The target was the plasmid stabilization system protein from Myxococcota.

Target sequence: MRLRFHPLARIEYVEAIVYLEQRREGYGERFEAEVDAVLDRARHFPRSGAQVPGFPSQVDVRAFPLRVFRYTLMVGFEGDSAVVYAVAHQQRRPSYWKDRA

Starting nanobody, numbered sequentially along the chain: DVQLVESGGGLVQPGGSLRLSCAASGFTFSLYTMGWFRQAPGKEREFIGSIRPITGKTFYAVSEKGRFTISRDNSKNTLYLQMNSLRPEDTAVYYCAAAEYGPYEEDFDYWGQGTLVTVSS

Backbone model:
């Protein structure tokens, strides 16, 4: 399954890595590793994520929270492709990213 | 247009060293995972290693650990592969590649045309 980032999600991903590495050496690398593990699960088991309401039936968007870091990955699936729409800090407004999808 | 251009290949004797470069343009280099691959004649393309954009964390194929070093210079949009203790088995075309997100081979979107390394006794 091919996986891409929405441009704004890409910015969020980079910003999270920079922020976490500045908080403590090695946190950015651990965040990358956890994102890798979560996205590997998402591309093999798309339905393991909690379905996000408010989208047309042909748009399957799922939430994949990280366990160690307080971020959630919002991933949309269509055919054999996936798009990460958000790398959302869990304290942000829950729907701020939905117009990306 | 995205371009990745490898250089530094050539003929080297066993035990020798080479430094490959990959010049990148057409994308924000500092935000991409960069990787090195190689393909020997008649063989499948083989992952050598990769380097993350922000943290600079490197990953190497187990078989290549210790002889090859991947580095990047984001100010020059350039990826490097330092190869030491070269062996005839290292003879291959070496490819530079870029991914928006790692870590799998299918995640690499952009590929160079390759540079030939020949290790000959």
């Amino acid at each position: 399954m091919r996986l891409r980032f929405h441009p704004l999600a890409r910015i969020e991903y980079v910003e999270a890595i920079v922020y976490l590495e500045q908080r403590r050496e090695g946190y950015g690398e651990r965040f990358e590793a956890e994102v890798d593990a979560v996205l590997d699960r998402a591309r093999h088991f798309p339905r393991s994520g909690a379905q996000v309401p408010g989208f047309p039936s042909q748009v399957d968007v799922r939430a994949f929270p990280l366990r160690v870091f307080r971020y959630t990955l919002m991933v949309g699936f269509e055919g054999d492709s996936a798009v990460v729409y958000a790398v959302a800090h869990q304290q942000r407004r829950p729907s701020y990213w939905k117009d990306r999808a | 247009d995205v371009q990745l251009v490898e250089s530094g290949g050539g003929l080297v004797q066993p035990g020798g060293s080479l430094r490959l470069s990959c010049a990148a343009s057409g994308f924000t280099f500092s935000l991409y995972t960069m990787g090195w691959f190689r393909q020997a004649p008649g063989k499948e393309r083989e992952f050598i290693g990769s380097i993350r954009p922000i943290t600079g964390k490197t990953f190497y194929a187990v078989s290549e650990k210790g002889r090859f070093t991947i580095s990047r210079d984001n100010s020059k949009n350039t990826l490097y592969l330092q190869m030491n203790s070269l062996r005839p088995e290292d003879t291959a075309v070496y490819y530079c590649a870029a991914a928006e997100y790692g870590p799998y081979e299918e995640d690499f979107d952009y590929w160079g045309q390759g540079t030939l390394v020949t290790v000959s006794s």

All structures here were computed rather than measured, so every effect on binding is a prediction.

## Round 1: position 55

The edit was T to K at position 55, in CDR2, where threonine touched target G28 and E29 and hydrogen-bonded to E32. With lysine, predicted binding weakened, and the starting design remained the incumbent. No reliable pose emerged, but the longer side chain may have fitted poorly despite its acidic neighbours.

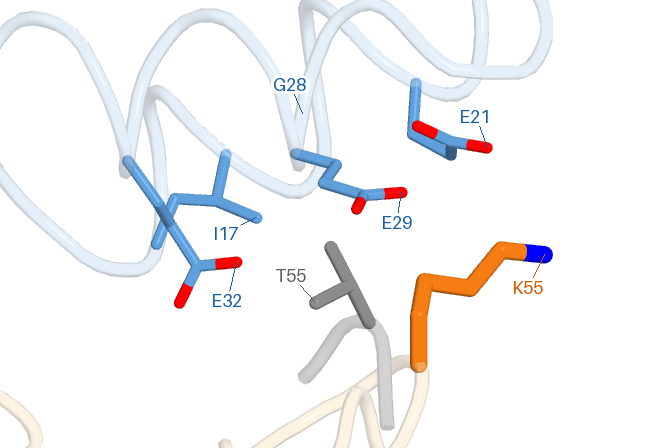
T to K at position 55, with the old side chain gray, the new one orange, and target G28, E29 and E32 blue. These views use one predicted model apiece and draw its polar contacts as dashes; some don't hold up in repeat predictions, and the text doesn't count them.

## Round 2: position 31

In CDR1, L to Y at position 31 replaced a leucine that touched target V14 and hydrogen-bonded through its backbone to target R10. The prediction was that binding went up, and the variant became the incumbent. Tyrosine kept both contacts and also leaned against R10, while binder E100 gained a salt bridge to that arginine. Other contacts came and went, leaving the cause uncertain.

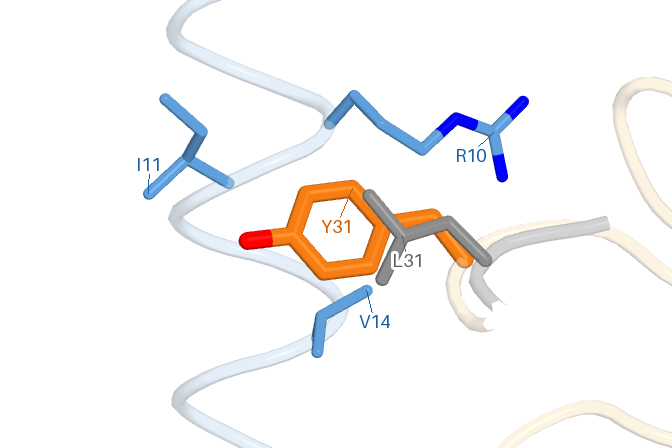
L to Y at position 31, beside target R10, I11 and V14.

## Round 3: position 52

R to N at position 52 replaced a CDR2 arginine that lay against target E32 and formed a salt bridge with target D36. The variant was expected to bind more weakly than the incumbent. Asparagine hydrogen-bonded to E32, but the pose shifted and binder Y31 lost hold of target R10. The missing salt bridge had probably helped position the binder.

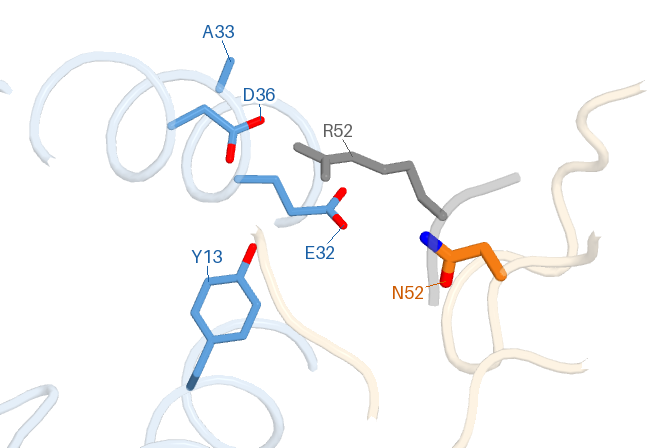
R to N at position 52, near target E32 and D36.

## Round 4: position 54

I to V at position 54 shortened a CDR2 side chain resting on target V14, I17 and V18. For predicted binding, the edit was beneficial, and it was carried forward. Valine still touched I17 and V18, and its smaller bulk may have suited this hydrophobic helix face.

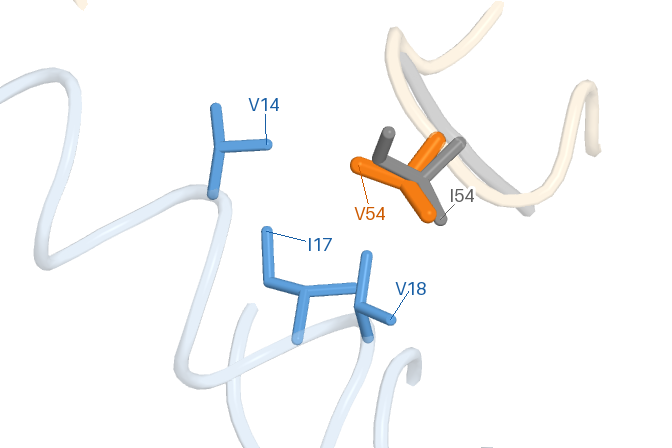
I to V at position 54, with target V14, I17 and V18.

## Round 5: position 31

Y to E at position 31 replaced the ring lying against target R10 and V14. With glutamate, predicted binding weakened sharply. No dependable pose was found; possibly the cost of placing a charge beside hydrophobic V14 outweighed any attraction to R10.

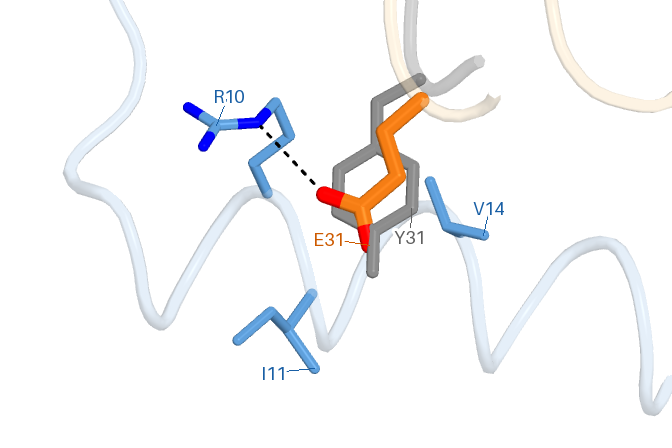
Y to E at position 31, near target R10 and V14.

## Round 6: position 31

Y to L at position 31 exchanged the same tyrosine, in contact with target R10 and V14, for the starting residue. The computed verdict was that binding fell steeply. Leucine reached the same partners, so its own contacts did not explain the drop, although binder Y101 lost contact with target D36.

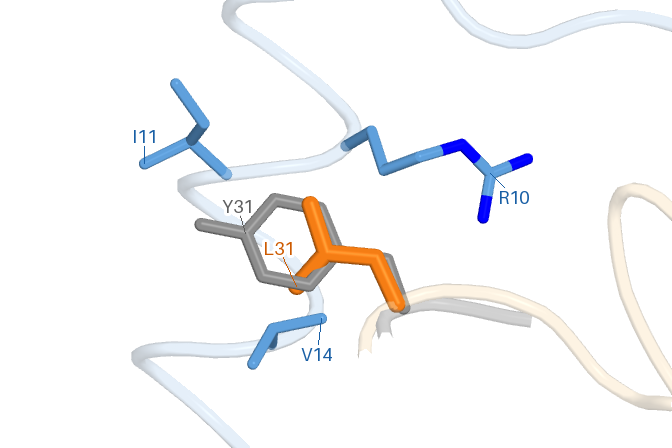
Y to L at position 31, beside target R10 and V14.

## Round 7: position 52

R to N at position 52 was repeated, now with binder V54 present, again removing the arginine that engaged target E32 and D36. The variant was expected to bind far more weakly than the incumbent. It could not be placed reliably, plausibly because a neutral amide could not replace the salt bridge.

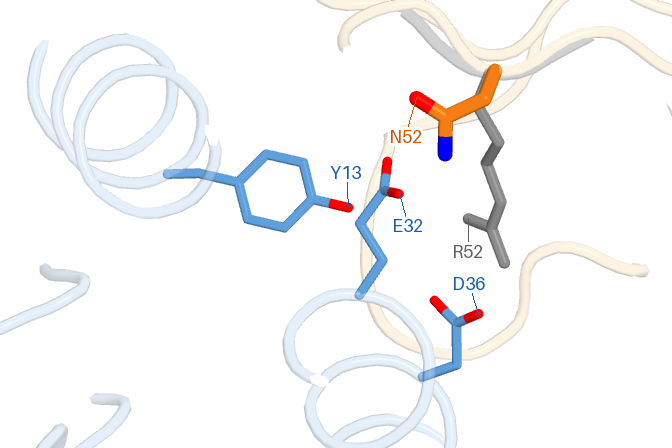
R to N at position 52, laid onto the earlier design's pose, with target Y13, E32 and D36.

## Round 8: position 31

Y to G at position 31 removed the side chain touching target R10 and V14 altogether. As far as modelled binding went, the edit was beneficial, and glycine entered the incumbent. Only the backbone hydrogen bond to R10 remained. Side-chain packing here thus appeared dispensable, and glycine's flexibility may have let the loop make that bond with less strain.

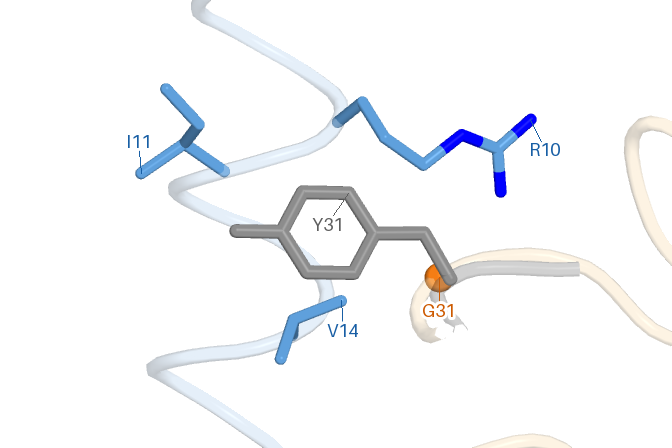
Y to G at position 31, with target R10, I11 and V14.

## Round 9: position 53

P to H at position 53 replaced a CDR2 proline that only grazed target E32. With histidine, predicted binding weakened greatly. The new side chain brushed target V14, and binder D107 gained a salt bridge to target R43, neither of which explained the loss.

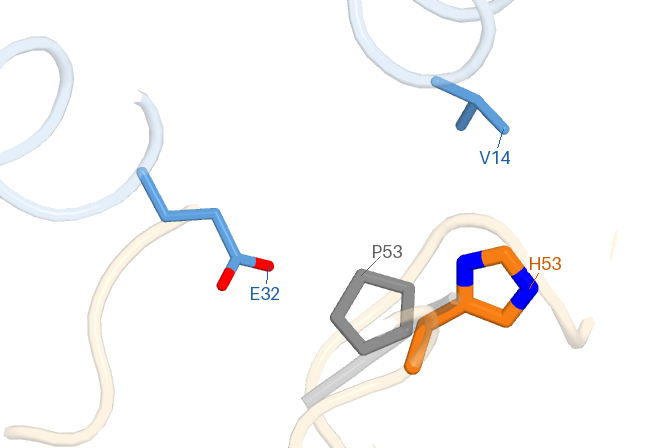
P to H at position 53, near target V14 and E32.

## Round 10: position 101

In CDR3, Y to L at position 101 replaced a tyrosine that touched target L3, D36 and L39 and hydrogen-bonded to target D40 and R43. The prediction put binding far down. Leucine retained only D36 and L39, suggesting that the site needed the ring's reach, its hydroxyl, or both.

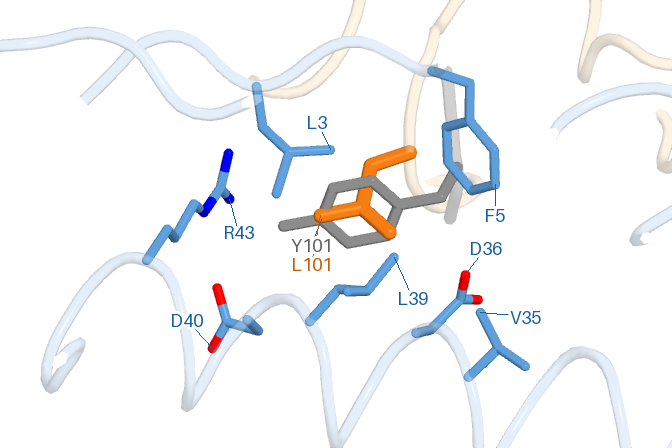
Y to L at position 101, among target L3, D36, L39, D40 and R43.

## Round 11: position 100

E to D at position 100 shortened a CDR3 glutamate that touched target R4, hydrogen-bonded to the backbone of target F5, and held target R10 by a salt bridge and a backbone hydrogen bond. The variant was predicted to bind much more weakly than the incumbent. Aspartate kept both links to R10 but lost R4 and F5, while binder D109 gained a salt bridge to target R2. Length apparently mattered even with the charge preserved.

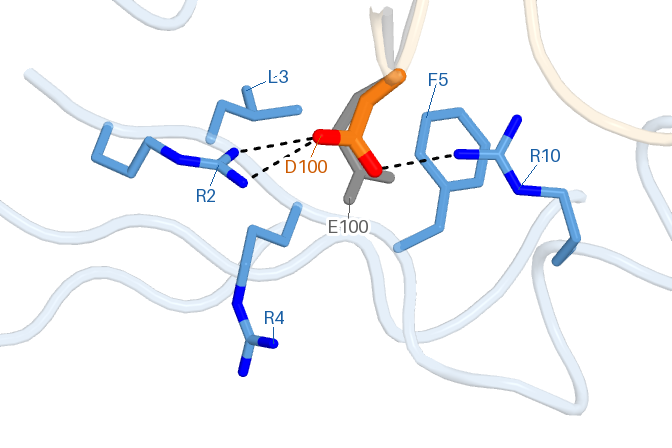
E to D at position 100, beside target R4, F5 and R10.

## Round 12: position 52

R to N at position 52 was tried with binder G31 in place, where arginine still contacted target E32 and D36. For predicted binding, the edit was strongly detrimental. No trustworthy pose resulted, again consistent with a need for the salt bridge to D36.

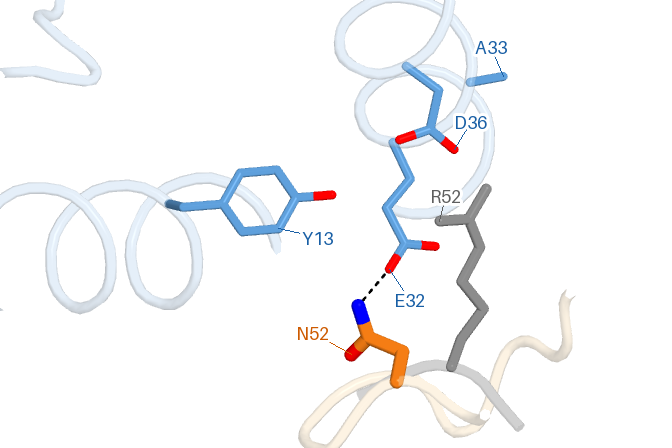
R to N at position 52, with target Y13, E32, A33 and D36.

## Round 13: position 100

E to Y at position 100 put an aromatic ring in place of the glutamate linking target R4, F5 and R10. With tyrosine, modelled binding weakened severely. The pose was uncertain, but a bulky, neutral residue would forfeit the salt bridge and might crowd the target's strand.

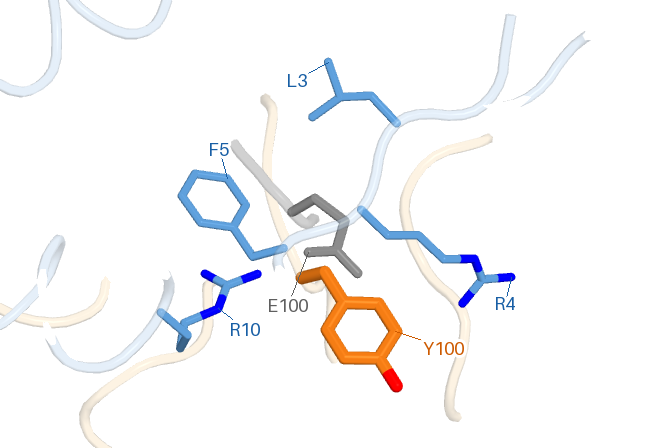
E to Y at position 100, near target R4, F5 and R10.

## Round 14: position 52

R to G at position 52 removed the side chain spanning target E32 and D36. The computed call was a large drop in binding, with no reliable pose. Like asparagine, glycine presumably lacked the reach and positive charge that suited this acidic patch.

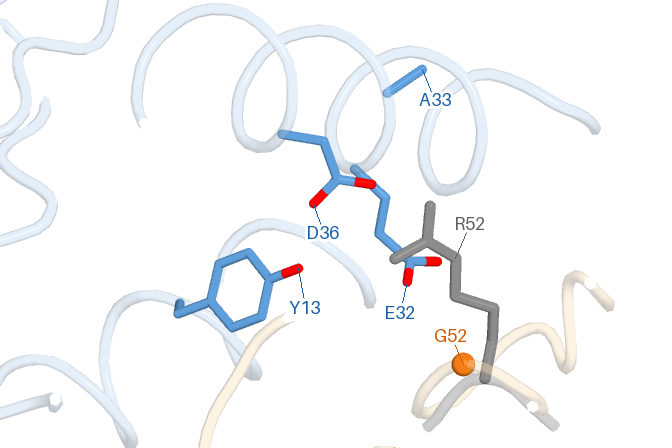
R to G at position 52, beside target E32 and D36.

## Round 15: position 31

G to F at position 31 added a ring where glycine made only a backbone hydrogen bond to target R10. The variant was expected to bind more weakly than the incumbent. Phenylalanine kept that bond and touched target R10 and V14, as tyrosine had. The extra packing perhaps did not repay the loss of backbone freedom.

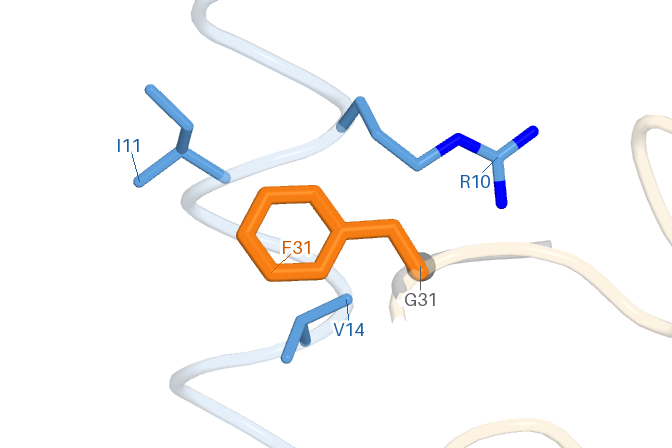
G to F at position 31, with target R10 and V14.

## Round 16: position 107

D to N at position 107 neutralized a CDR3 aspartate lying near another negative charge, target D40. As far as predicted binding went, the edit was beneficial, and it joined the incumbent. Asparagine made no stable target contact, though binder E100 gained packing against target F5. Relief of charge repulsion was the likely reason.

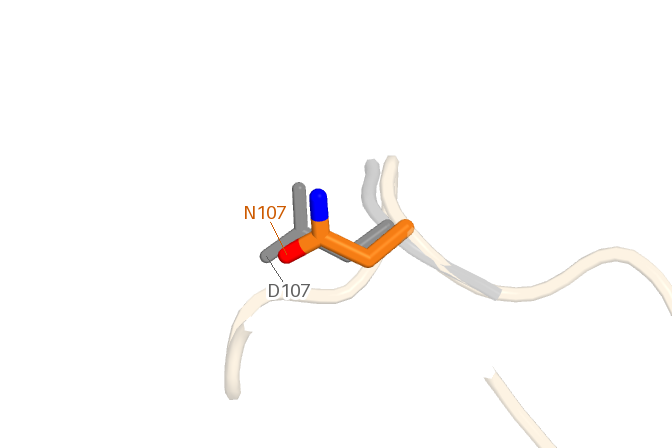
D to N at position 107, with no target residue close enough to be drawn.

## Round 17: position 53

P to Y at position 53 replaced the proline, which now lightly brushed target Y13 and E32. With tyrosine, predicted binding held about steady, and the incumbent stayed. The ring rested against target V14, and binder T55 gained packing against E32, to no evident benefit. The contacts left unclear why tyrosine was tolerated when histidine was not.

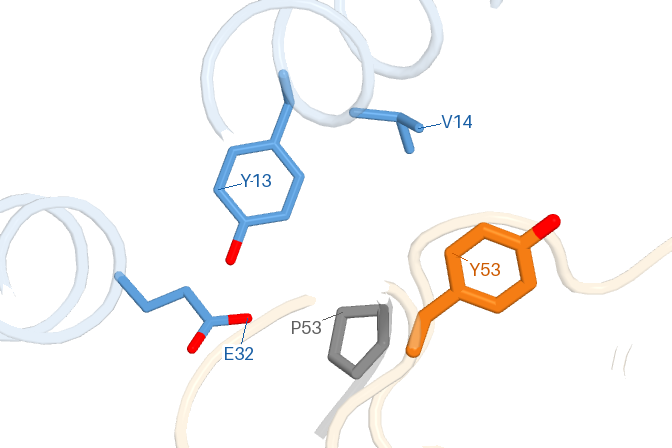
P to Y at position 53, near target Y13, V14 and E32.

## What the predictions favored

The best design in the series differed from the start by L to G at position 31, I to V at position 54 and D to N at position 107. It was predicted to bind far better than the start, through a confidently modelled interface.

Final sequence: DVQLVESGGGLVQPGGSLRLSCAASGFTFSGYTMGWFRQAPGKEREFIGSIRPVTGKTFYAVSEKGRFTISRDNSKNTLYLQMNSLRPEDTAVYYCAAAEYGPYEENFDYWGQGTLVTVSS

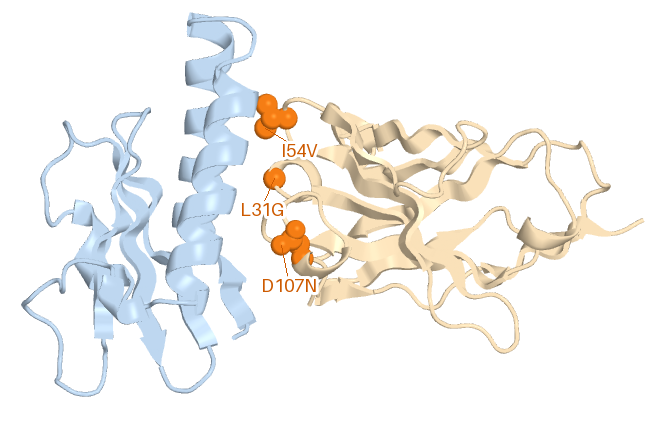
The final complex, with the target pale blue, the binder pale orange and the side chains that differ from the start as orange spheres.

In the predictions, binder positions 52, 100 and 101 carried the interface. The target favored arginine at 52 to pair with its D36, glutamate at 100 to reach both its R10 and its F5 backbone, and tyrosine at 101 to cover its L3 and L39 while hydrogen-bonding to its D40 and R43. Binder K57 and D109, neither of them edited, added salt bridges to target E29 and R2, respectively.

Around that core, the predictions favored compact residues: glycine at 31 for a backbone bond to target R10, valine at 54 against target V14, I17 and V18, and threonine at 55 to hydrogen-bond with target E32. They disfavored shortening the core side chains or removing their charges, as well as leucine or glutamate at 31, histidine at 53, lysine at 55, and a negative charge at 107 near target D40.